# Nanobody contacts with a Morganella helix-turn-helix regulator

## The starting interface

The target was a helix-turn-helix transcriptional regulator from Morganella, possibly a single domain of the protein, and the binder was a 123-residue nanobody. Every structure and binding effect described here was computed by a predictive model, and none was measured.

Target sequence: MTNKNIYISAQVGHRIRVIRKSLSISGKQLAQIVGISQQQISRYETGKTTIMVDTLVYISRALNVPVSELLPQHCDNLKTIS

Starting nanobody: QVQLVESGGGLVQAGGSLRLSCAASGSITNIKMMGWYRQAPGKERELVAAIIDTGTLVYADSVKGRFTISRDNAKNTVYLQMNSLKPEDTAVYYCNFMTGYYYYSSSGRKRYWGKGTPVTVSS

Backbone model:
């Protein structure tokens, strides 16, 4: 069901945006660091497209966090911030 | 213990130039980013320019073509050459170094900040 994919992508995208903003980095600047377009960063952050694993790793390195900080938990009741 | 020391700020007329420098005291390993942020009164802090450990240079759109970031070969000093200055460049400029995270600990990432150097551009 397409709604499950949207939910997961939205959680990942939201974490990317939160971490990026905490670094005071614009979406365009993140795109430059990762080596992709600003439009693609925007689509990832809003959950409009899924993120391939390799790309997620590149984003996590650009944001200087472990990739685990970008992933949702399988069980939402284990998340301290959800 | 590491301290970042900025210099080169001041008052300048529009169209003028300033060169900011930032030197780190002490040893910093695993630097991922060296750069300059600025914050104008009533505005959010923004990244002006940075050098990434891959060599990639990053600029804010508002300064592209006018500002140039560079570094010392010893990797402890970063510079910002600011040309064709405009009144909207008026802000406090902060040097920032960011280290990479440690694989086993998400809290291994560190950010070092200077105290800031004011830049005022008059018309």
């Amino acid at each position: 069901m397409t709604n499950k994919n949207i939910y997961i992508s939205a959680q990942v995208g939201h974490r990317i945006r939160v971490i990026r903003k905490s670094l005071s980095i614009s979406g365009k600047q993140l795109a430059q660091i990762v080596g992709i377009s600003q439009q693609q960063i925007s689509r990832y952050e809003t959950g409009k497209t899924t993120i391939m694993v390799d790309t997620l790793v590149y984003i996590s390195r650009a944001l200087n966090v472990p990739v685990s900080e970008l992933l949702p938990q399988h069980c939402d009741n284990l998340k301290t911030i959800s | 213990q590491v301290q970042l020391v900025e210099s080169g700020g001041g008052l300048v007329q529009a169209g003028g130039s300033l060169r900011l420098s930032c030197a780190a005291s002490g040893s910093i390993t695993n630097i991922k980013m060296m750069g300059w942020y600025r914050q104008a009164p009533g505005k959010e802090r923004e990244l002006v320019a940075a050098i990434i450990d891959t060599g990639t240079l990053v600029y804010a759109d508002s300064v592209k073509g006018r500002f140039t970031i560079s570094r010392d070969n010893a990797k402890n000093t970063v510079y910002l050459q600011m040309n064709s200055l405009k009144p909207e460049d008026t802000a406090v400029y902060y040097c920032n170094f960011m280290t990479g995270y440690y694989y086993y600990s998400s809290s291994g990432r560190k950010r070092y900040w200077g105290k800031g150097t004011p830049v005022t551009v008059s018309s």

Residues are numbered sequentially along each chain, without an antibody numbering scheme.

The nanobody met the target with its framework, CDR2 and CDR3. In the framework, Tyr37 hydrogen-bonded to the backbone of target Leu23 and rested against Ser24. Leu47 made main-chain hydrogen bonds to target Ser24 and Gln29, and Asp61 formed a salt bridge with target Lys28. From CDR2, Ile52 and Val58 lay against the target's helical residues Ile33 and Gln29, respectively. In CDR3, Met98 and Arg109 touched the target loop at Asn64, the backbone of Thr99 hydrogen-bonded to that residue, and Arg111 leaned on target Leu23.

Each variant was built on, and compared with, the best design at that point, called the template.

## CDR2 and CDR3, from target Gln29 to Pro66

V58N+R109V: a far worse binder in the prediction. In the template, Val58 had covered target Gln29 and Arg109 had reached target Asn64. The variant could not be placed reliably on the target, so its contacts were unknown. Making one side chain polar and shortening the other may have weakened separate patches at once, but neither replacement could be blamed individually.

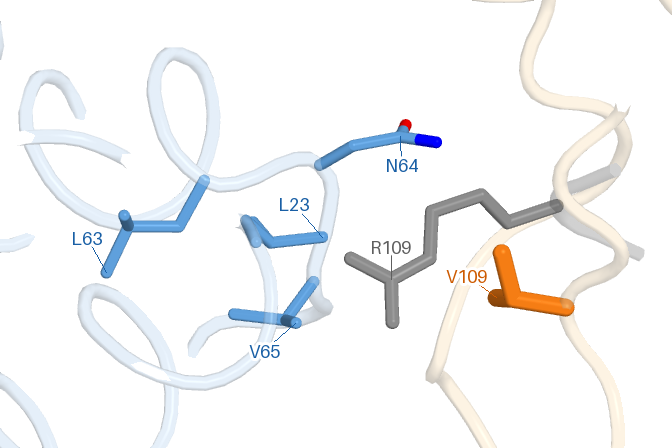
R109V near target Leu23, Leu63, Asn64 and Val65, with the old side chain in gray, the new one in orange and target residues in blue. These views use one predicted model apiece and draw its polar contacts as dashes; some don't hold up in repeat predictions, and the text doesn't count them.

With M98Y+S106T, predicted binding went down. Tyr98 kept the contact that Met98 had made with target Asn64 and added Leu23, while Thr106 settled against target Pro66, which Ser106 had only grazed. These added contacts did not explain the decline. A rigid ring might fit less comfortably than flexible methionine, though that replacement was never tried alone.

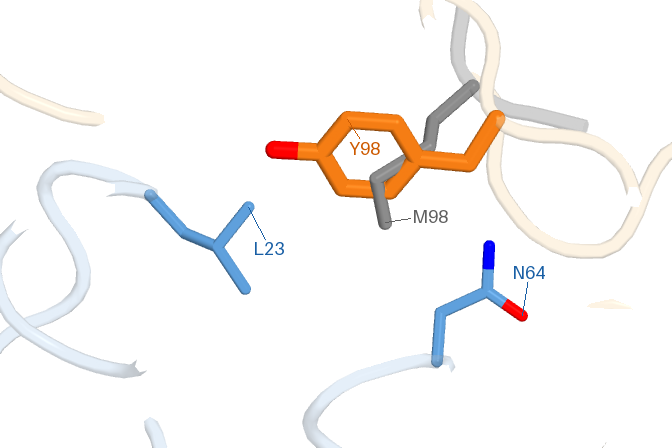
M98Y beside target Leu23 and Asn64.

As for I52V, the nanobody ended up binding better in the model. Both isoleucine and valine at this CDR2 position lay against target Ile33. Valine is also branched and nonpolar but is one carbon smaller, so it plausibly preserved the hydrophobic contact with less crowding. This variant became the template.

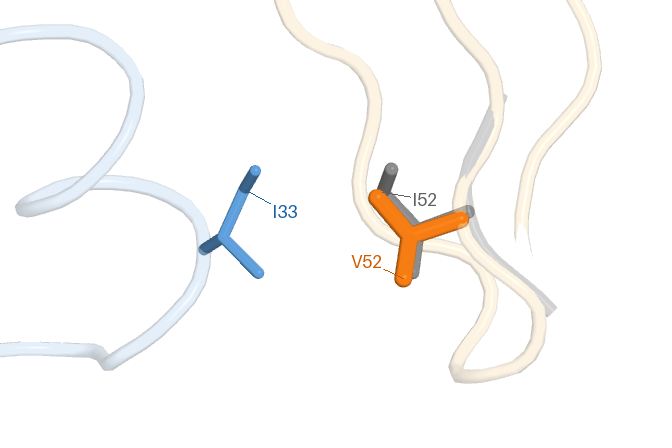
I52V next to target Ile33.

Introducing Y101R+R109F lowered predicted binding sharply. Tyr101 in CDR3 had lain along target Asn64, Val65 and Pro66, with Arg109 also touching Asn64. The model found no trustworthy arrangement for the new complex. Both replacements changed the charge and shape presented to the same target loop, and their effects could not be separated.

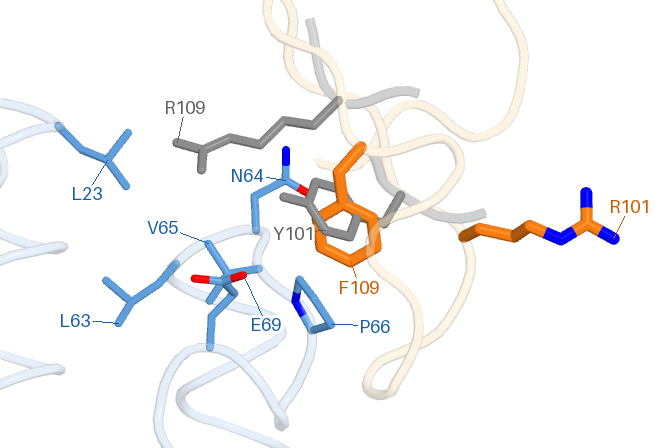
Y101R+R109F near target Leu23 and the Leu63 to Pro66 stretch.

Y101W gave a binder predicted to be worse. Where tyrosine had covered target Asn64 through Pro66, tryptophan made no consistent contact, and the nanobody's Val58 also lost a contact it had with target Ile33. That distant loss suggested that, on this template, the replacement had shifted how the whole nanobody sat.

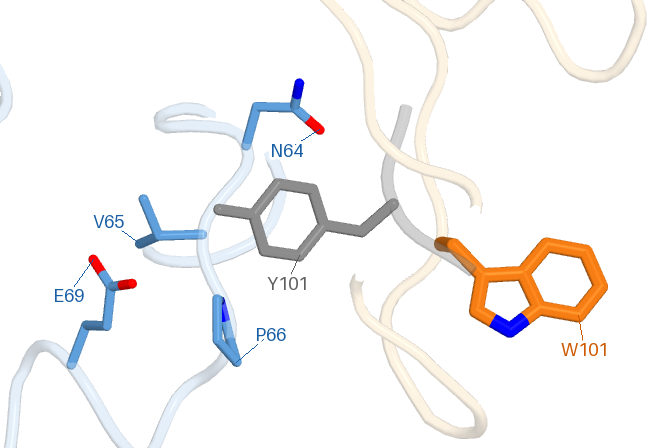
Y101W with target Asn64, Val65, Pro66 and Glu69.

With Y59H, modelled binding went down. Tyrosine and histidine at this CDR2 position each only brushed target Gln29 and Gln32, so the contacts offered no explanation. The tyrosine may have helped support the nanobody's own structure.

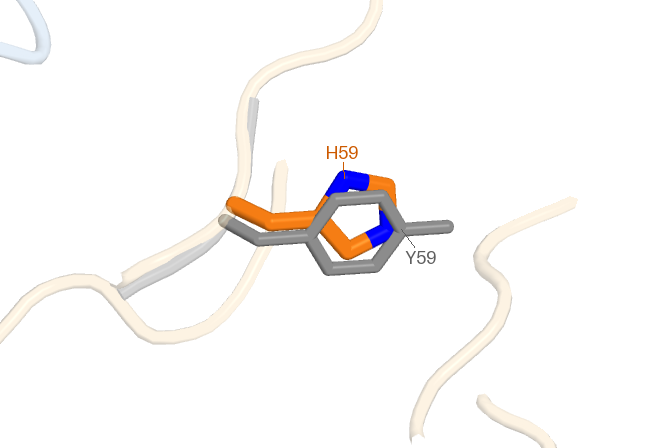
Y59H, with no target residue near enough to be drawn.

As for Y101K, the nanobody was expected to bind less well. Lysine did not maintain tyrosine's contacts with target Asn64, Val65 and Pro66, although the nanobody's Arg109 gained one with Val65. A charged tip that prefers water was probably a poor match for the nonpolar valine and proline.

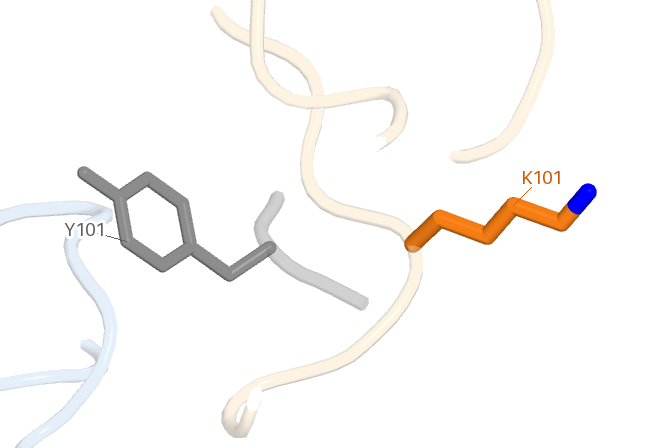
Y101K, with the old binder laid onto the new pose and no target residue close enough to show.

Introducing G100I cut predicted binding by a large margin. Gly100 had made only glancing contact with target Asn64, and the variant could not be positioned with confidence. Glycine takes up little room and allows backbone angles that branched residues resist, so it may have let CDR3 fit closely around this target loop.

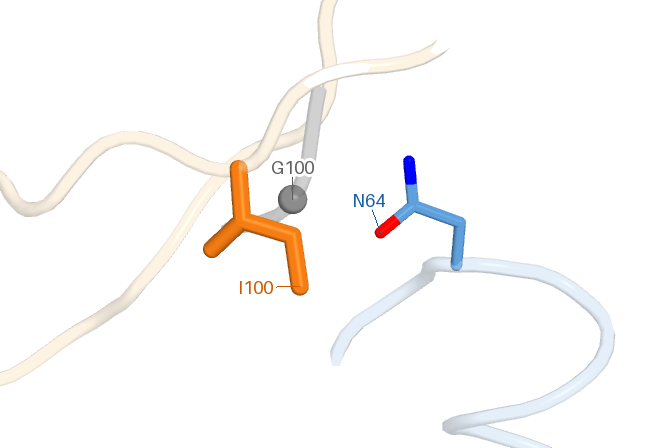
G100I near target Asn64, with the variant laid onto the earlier design's pose.

## CDR1 and the loops around target Ile33, Ala62 and Asn64

K32Y+Y101W: a better binder by prediction. Lys32 in CDR1 had scarcely reached target Asn64, whereas Tyr32 hydrogen-bonded to the backbone of target Arg61 and Ala62 and rested on Ala62 and Asn64. Carbonyls at the end of a helix often lack partners, which makes them good acceptors for a tyrosine hydroxyl. Trp101 lay against target Asn64 and Pro66 and added a main-chain hydrogen bond to Asn64.

Because Y101W alone had been unfavorable on the same template, K32Y accounted for the turnaround, perhaps by steadying a pose in which tryptophan could engage. Both replacements were carried forward.

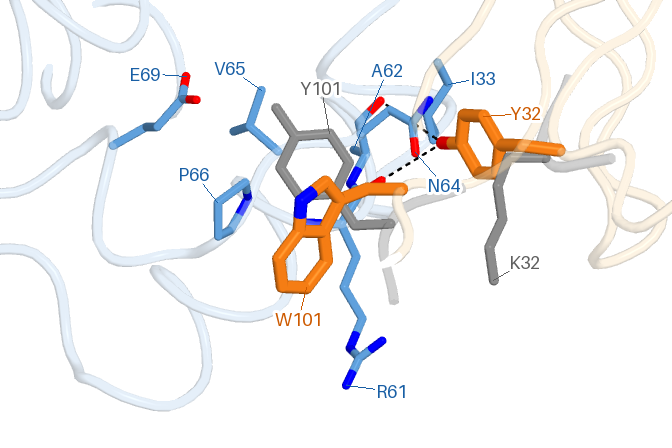
K32Y+Y101W with target Ile33, Arg61, Ala62 and Asn64 to Pro66.

With T56Y+V58S, predicted binding fell steeply. Thr56 had been at the fringe of target Gln32, and Tyr56 reached on to Val34 and Gly35. Ser58 gave up valine's contacts with target Gln29 and Ile33 for a hydrogen bond and contact with Gln32. Elsewhere, the nanobody's Tyr32, Met33 and Arg45 gained contacts, but Trp101 lost its hold on target Asn64, including the hydrogen bond.

The new CDR2 contacts may have drawn the nanobody away from that loop. Both variants with a polar residue at position 58 had fared badly, though each carried a second replacement.

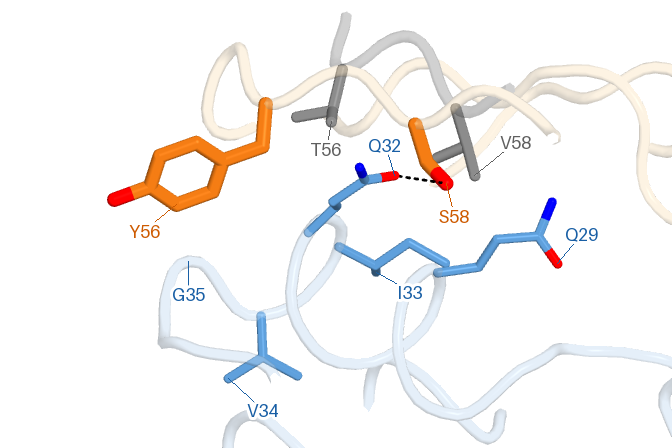
T56Y+V58S alongside target Gln29 and Gln32 to Gly35.

As for T99I+R111H, the nanobody came out binding better in the prediction. Ile99 kept the hydrogen bond to target Asn64, which came from the main chain and did not need threonine's hydroxyl. Arg111 had by then been only skimming target Ser22 and Leu23, and His111 just skimmed Leu23. Framework Arg45 gained a hydrogen bond to target Ser24, while Arg109 left target Asn64. A small adjustment in seating may have helped, but neither replacement could be credited alone. The pair joined the template.

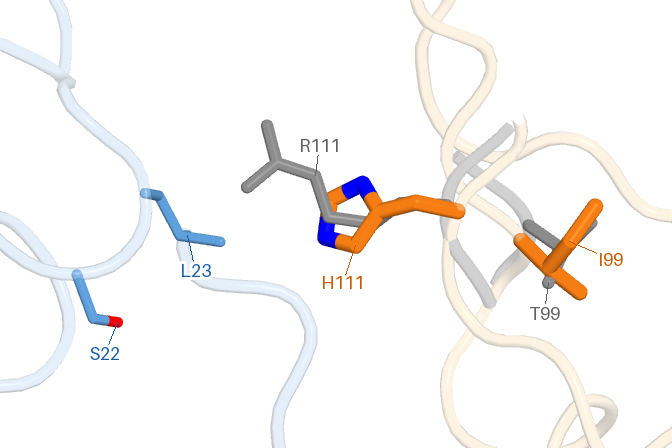
T99I+R111H with target Ser22 and Leu23.

Introducing T56N reduced modelled binding. Threonine had hardly touched target Gln32 and Ile33, and asparagine hydrogen-bonded to the backbone of both. The nanobody's Tyr32 and Met33 moved against target Ile33, and Tyr32 also leaned on Arg61. However, Tyr32 lost its hydrogen bonds to target Arg61 and Ala62 and its contact with Asn64. As in the variant containing T56Y, a closer grip at position 56 came with a looser one near Asn64, apparently a poor exchange.

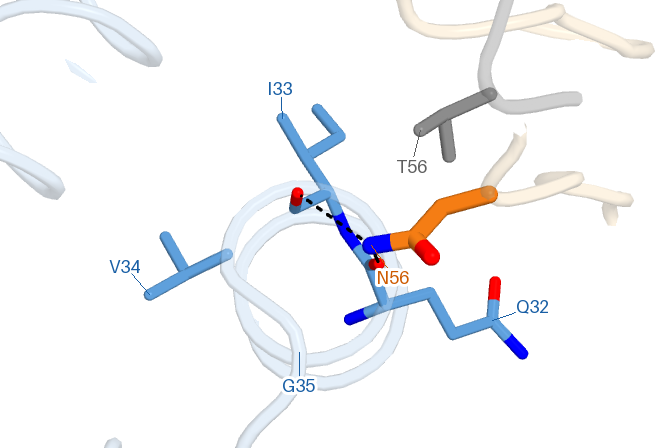
T56N beside target Gln32, Ile33, Val34 and Gly35.

## Binder contacts along target Arg61 to Pro66

I99N+W101Y produced a binder predicted to be much worse. Asn99 lost the main-chain hydrogen bond to target Asn64 and barely reached that residue. Tyr101 touched only Pro66, where tryptophan had spanned target Asn64 to Pro66 and hydrogen-bonded to Asn64. Tyr32 leaned on target Arg61 but lost its hydrogen bonds and its Asn64 contact, and new bonds from Arg45 to target Ser22 and Ser24 did not compensate.

Since tyrosine had occupied position 101 in earlier templates, the loss of a branched residue at 99 was a plausible cause, though an untested one.

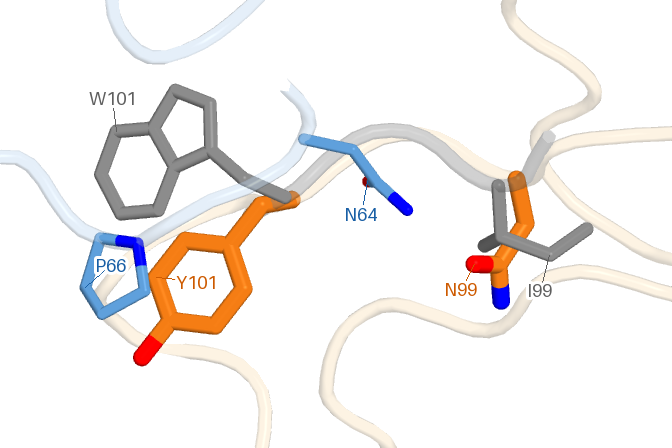
I99N+W101Y at target Asn64 and Pro66, with the old binder laid onto the new pose.

With L57I+W101I, predicted binding stayed about level. Leu57 had been marginal to target Gln32 and Ile57 made no lasting contact, while neighboring Val58 picked up Gln32. Ile101 reproduced tryptophan's contacts with target Asn64, Val65 and Pro66, along with the main-chain hydrogen bond. An aromatic ring thus seemed unnecessary there in this setting. The template was kept.

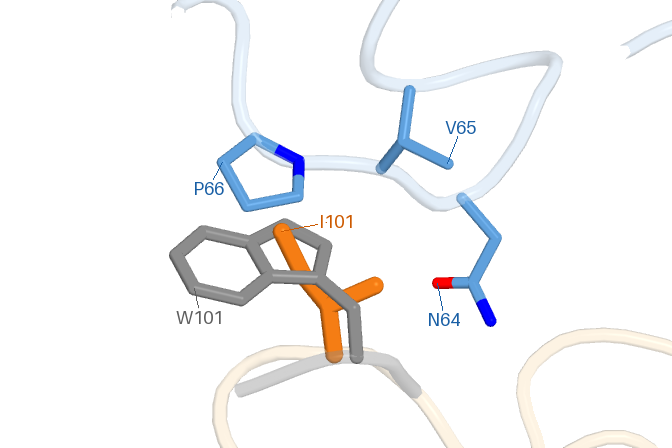
W101I against target Asn64, Val65 and Pro66.

As for Y32T, the nanobody ended up a weaker binder in the model. Threonine only grazed target Asn64, giving up tyrosine's contact with Ala62 and its hydrogen bonds to the Arg61 and Ala62 backbone. Both side chains carry a hydroxyl, so this single replacement suggested that the reach and surface of the ring mattered.

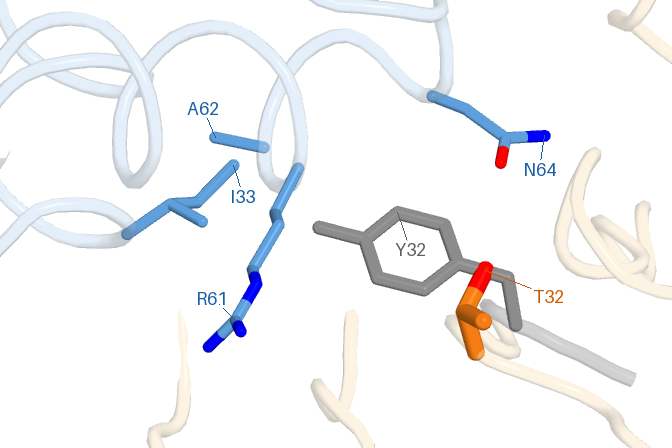
Y32T with target Ile33, Arg61, Ala62 and Asn64.

Introducing W101M left predicted binding essentially intact. Methionine covered target Asn64 through Pro66 and kept the main-chain hydrogen bond, as tryptophan and isoleucine had, again suggesting that nonpolar surface was sufficient. The nanobody's Lys64 came near the like-charged target Lys28 without an evident net cost. The template retained tryptophan.

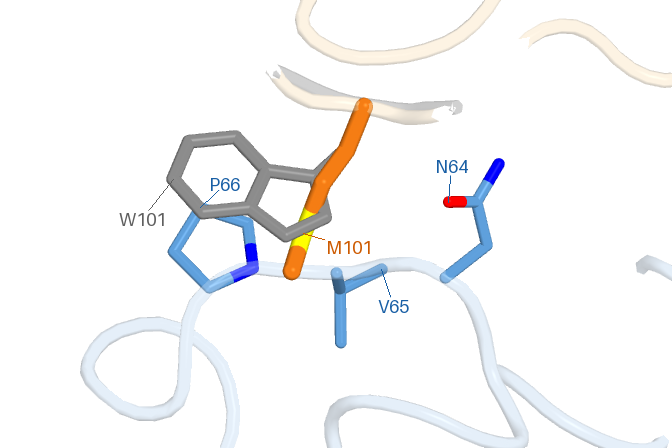
W101M against target Asn64, Val65 and Pro66.

## The assembled interface

The best design overall carried K32Y+I52V+T99I+Y101W+R111H. It was predicted to bind far better than the starting nanobody, and its interface was modelled with confidence.

Final nanobody: QVQLVESGGGLVQAGGSLRLSCAASGSITNIYMMGWYRQAPGKERELVAAIVDTGTLVYADSVKGRFTISRDNAKNTVYLQMNSLKPEDTAVYYCNFMIGWYYYSSSGRKHYWGKGTPVTVSS

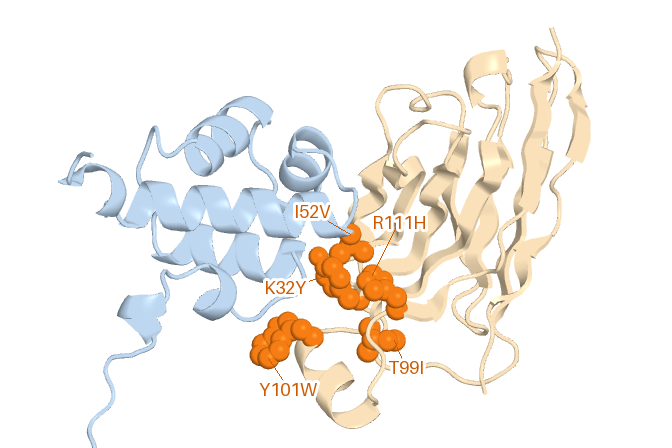
The whole final complex, with the target in pale blue, the binder in pale orange and side chains that differ from the start as orange spheres.

## What the target asks of a binder

The predictions favored a firm hold on target Arg61 to Pro66. On the binder, that meant tyrosine at 32 to reach the Arg61 and Ala62 backbone, methionine at 98, glycine at 100, and main-chain hydrogen bonds from 99 and 101 to Asn64. Branched threonine or isoleucine supported the bond from 99. With Tyr32 and Ile99 present, tryptophan, isoleucine and methionine all served at 101.

Against target Gln29 and Ile33, the predictions favored small nonpolar side chains, with valine at binder positions 52 and 58, and tyrosine kept nearby at 59. Framework Tyr37, Arg45, Leu47 and Asp61 held target Leu23, Ser24, Lys28 and Gln29 in the final model, although no replacement tested their importance.

The predictions argued against bulk at binder position 100, a short side chain at 32 and positive charge at 101. Polar residues at 58, asparagine at 99 and replacement of Arg109 also looked risky, but only on the evidence of paired changes. Extra contacts from position 56 were best avoided, since they came with a weaker hold around target Asn64.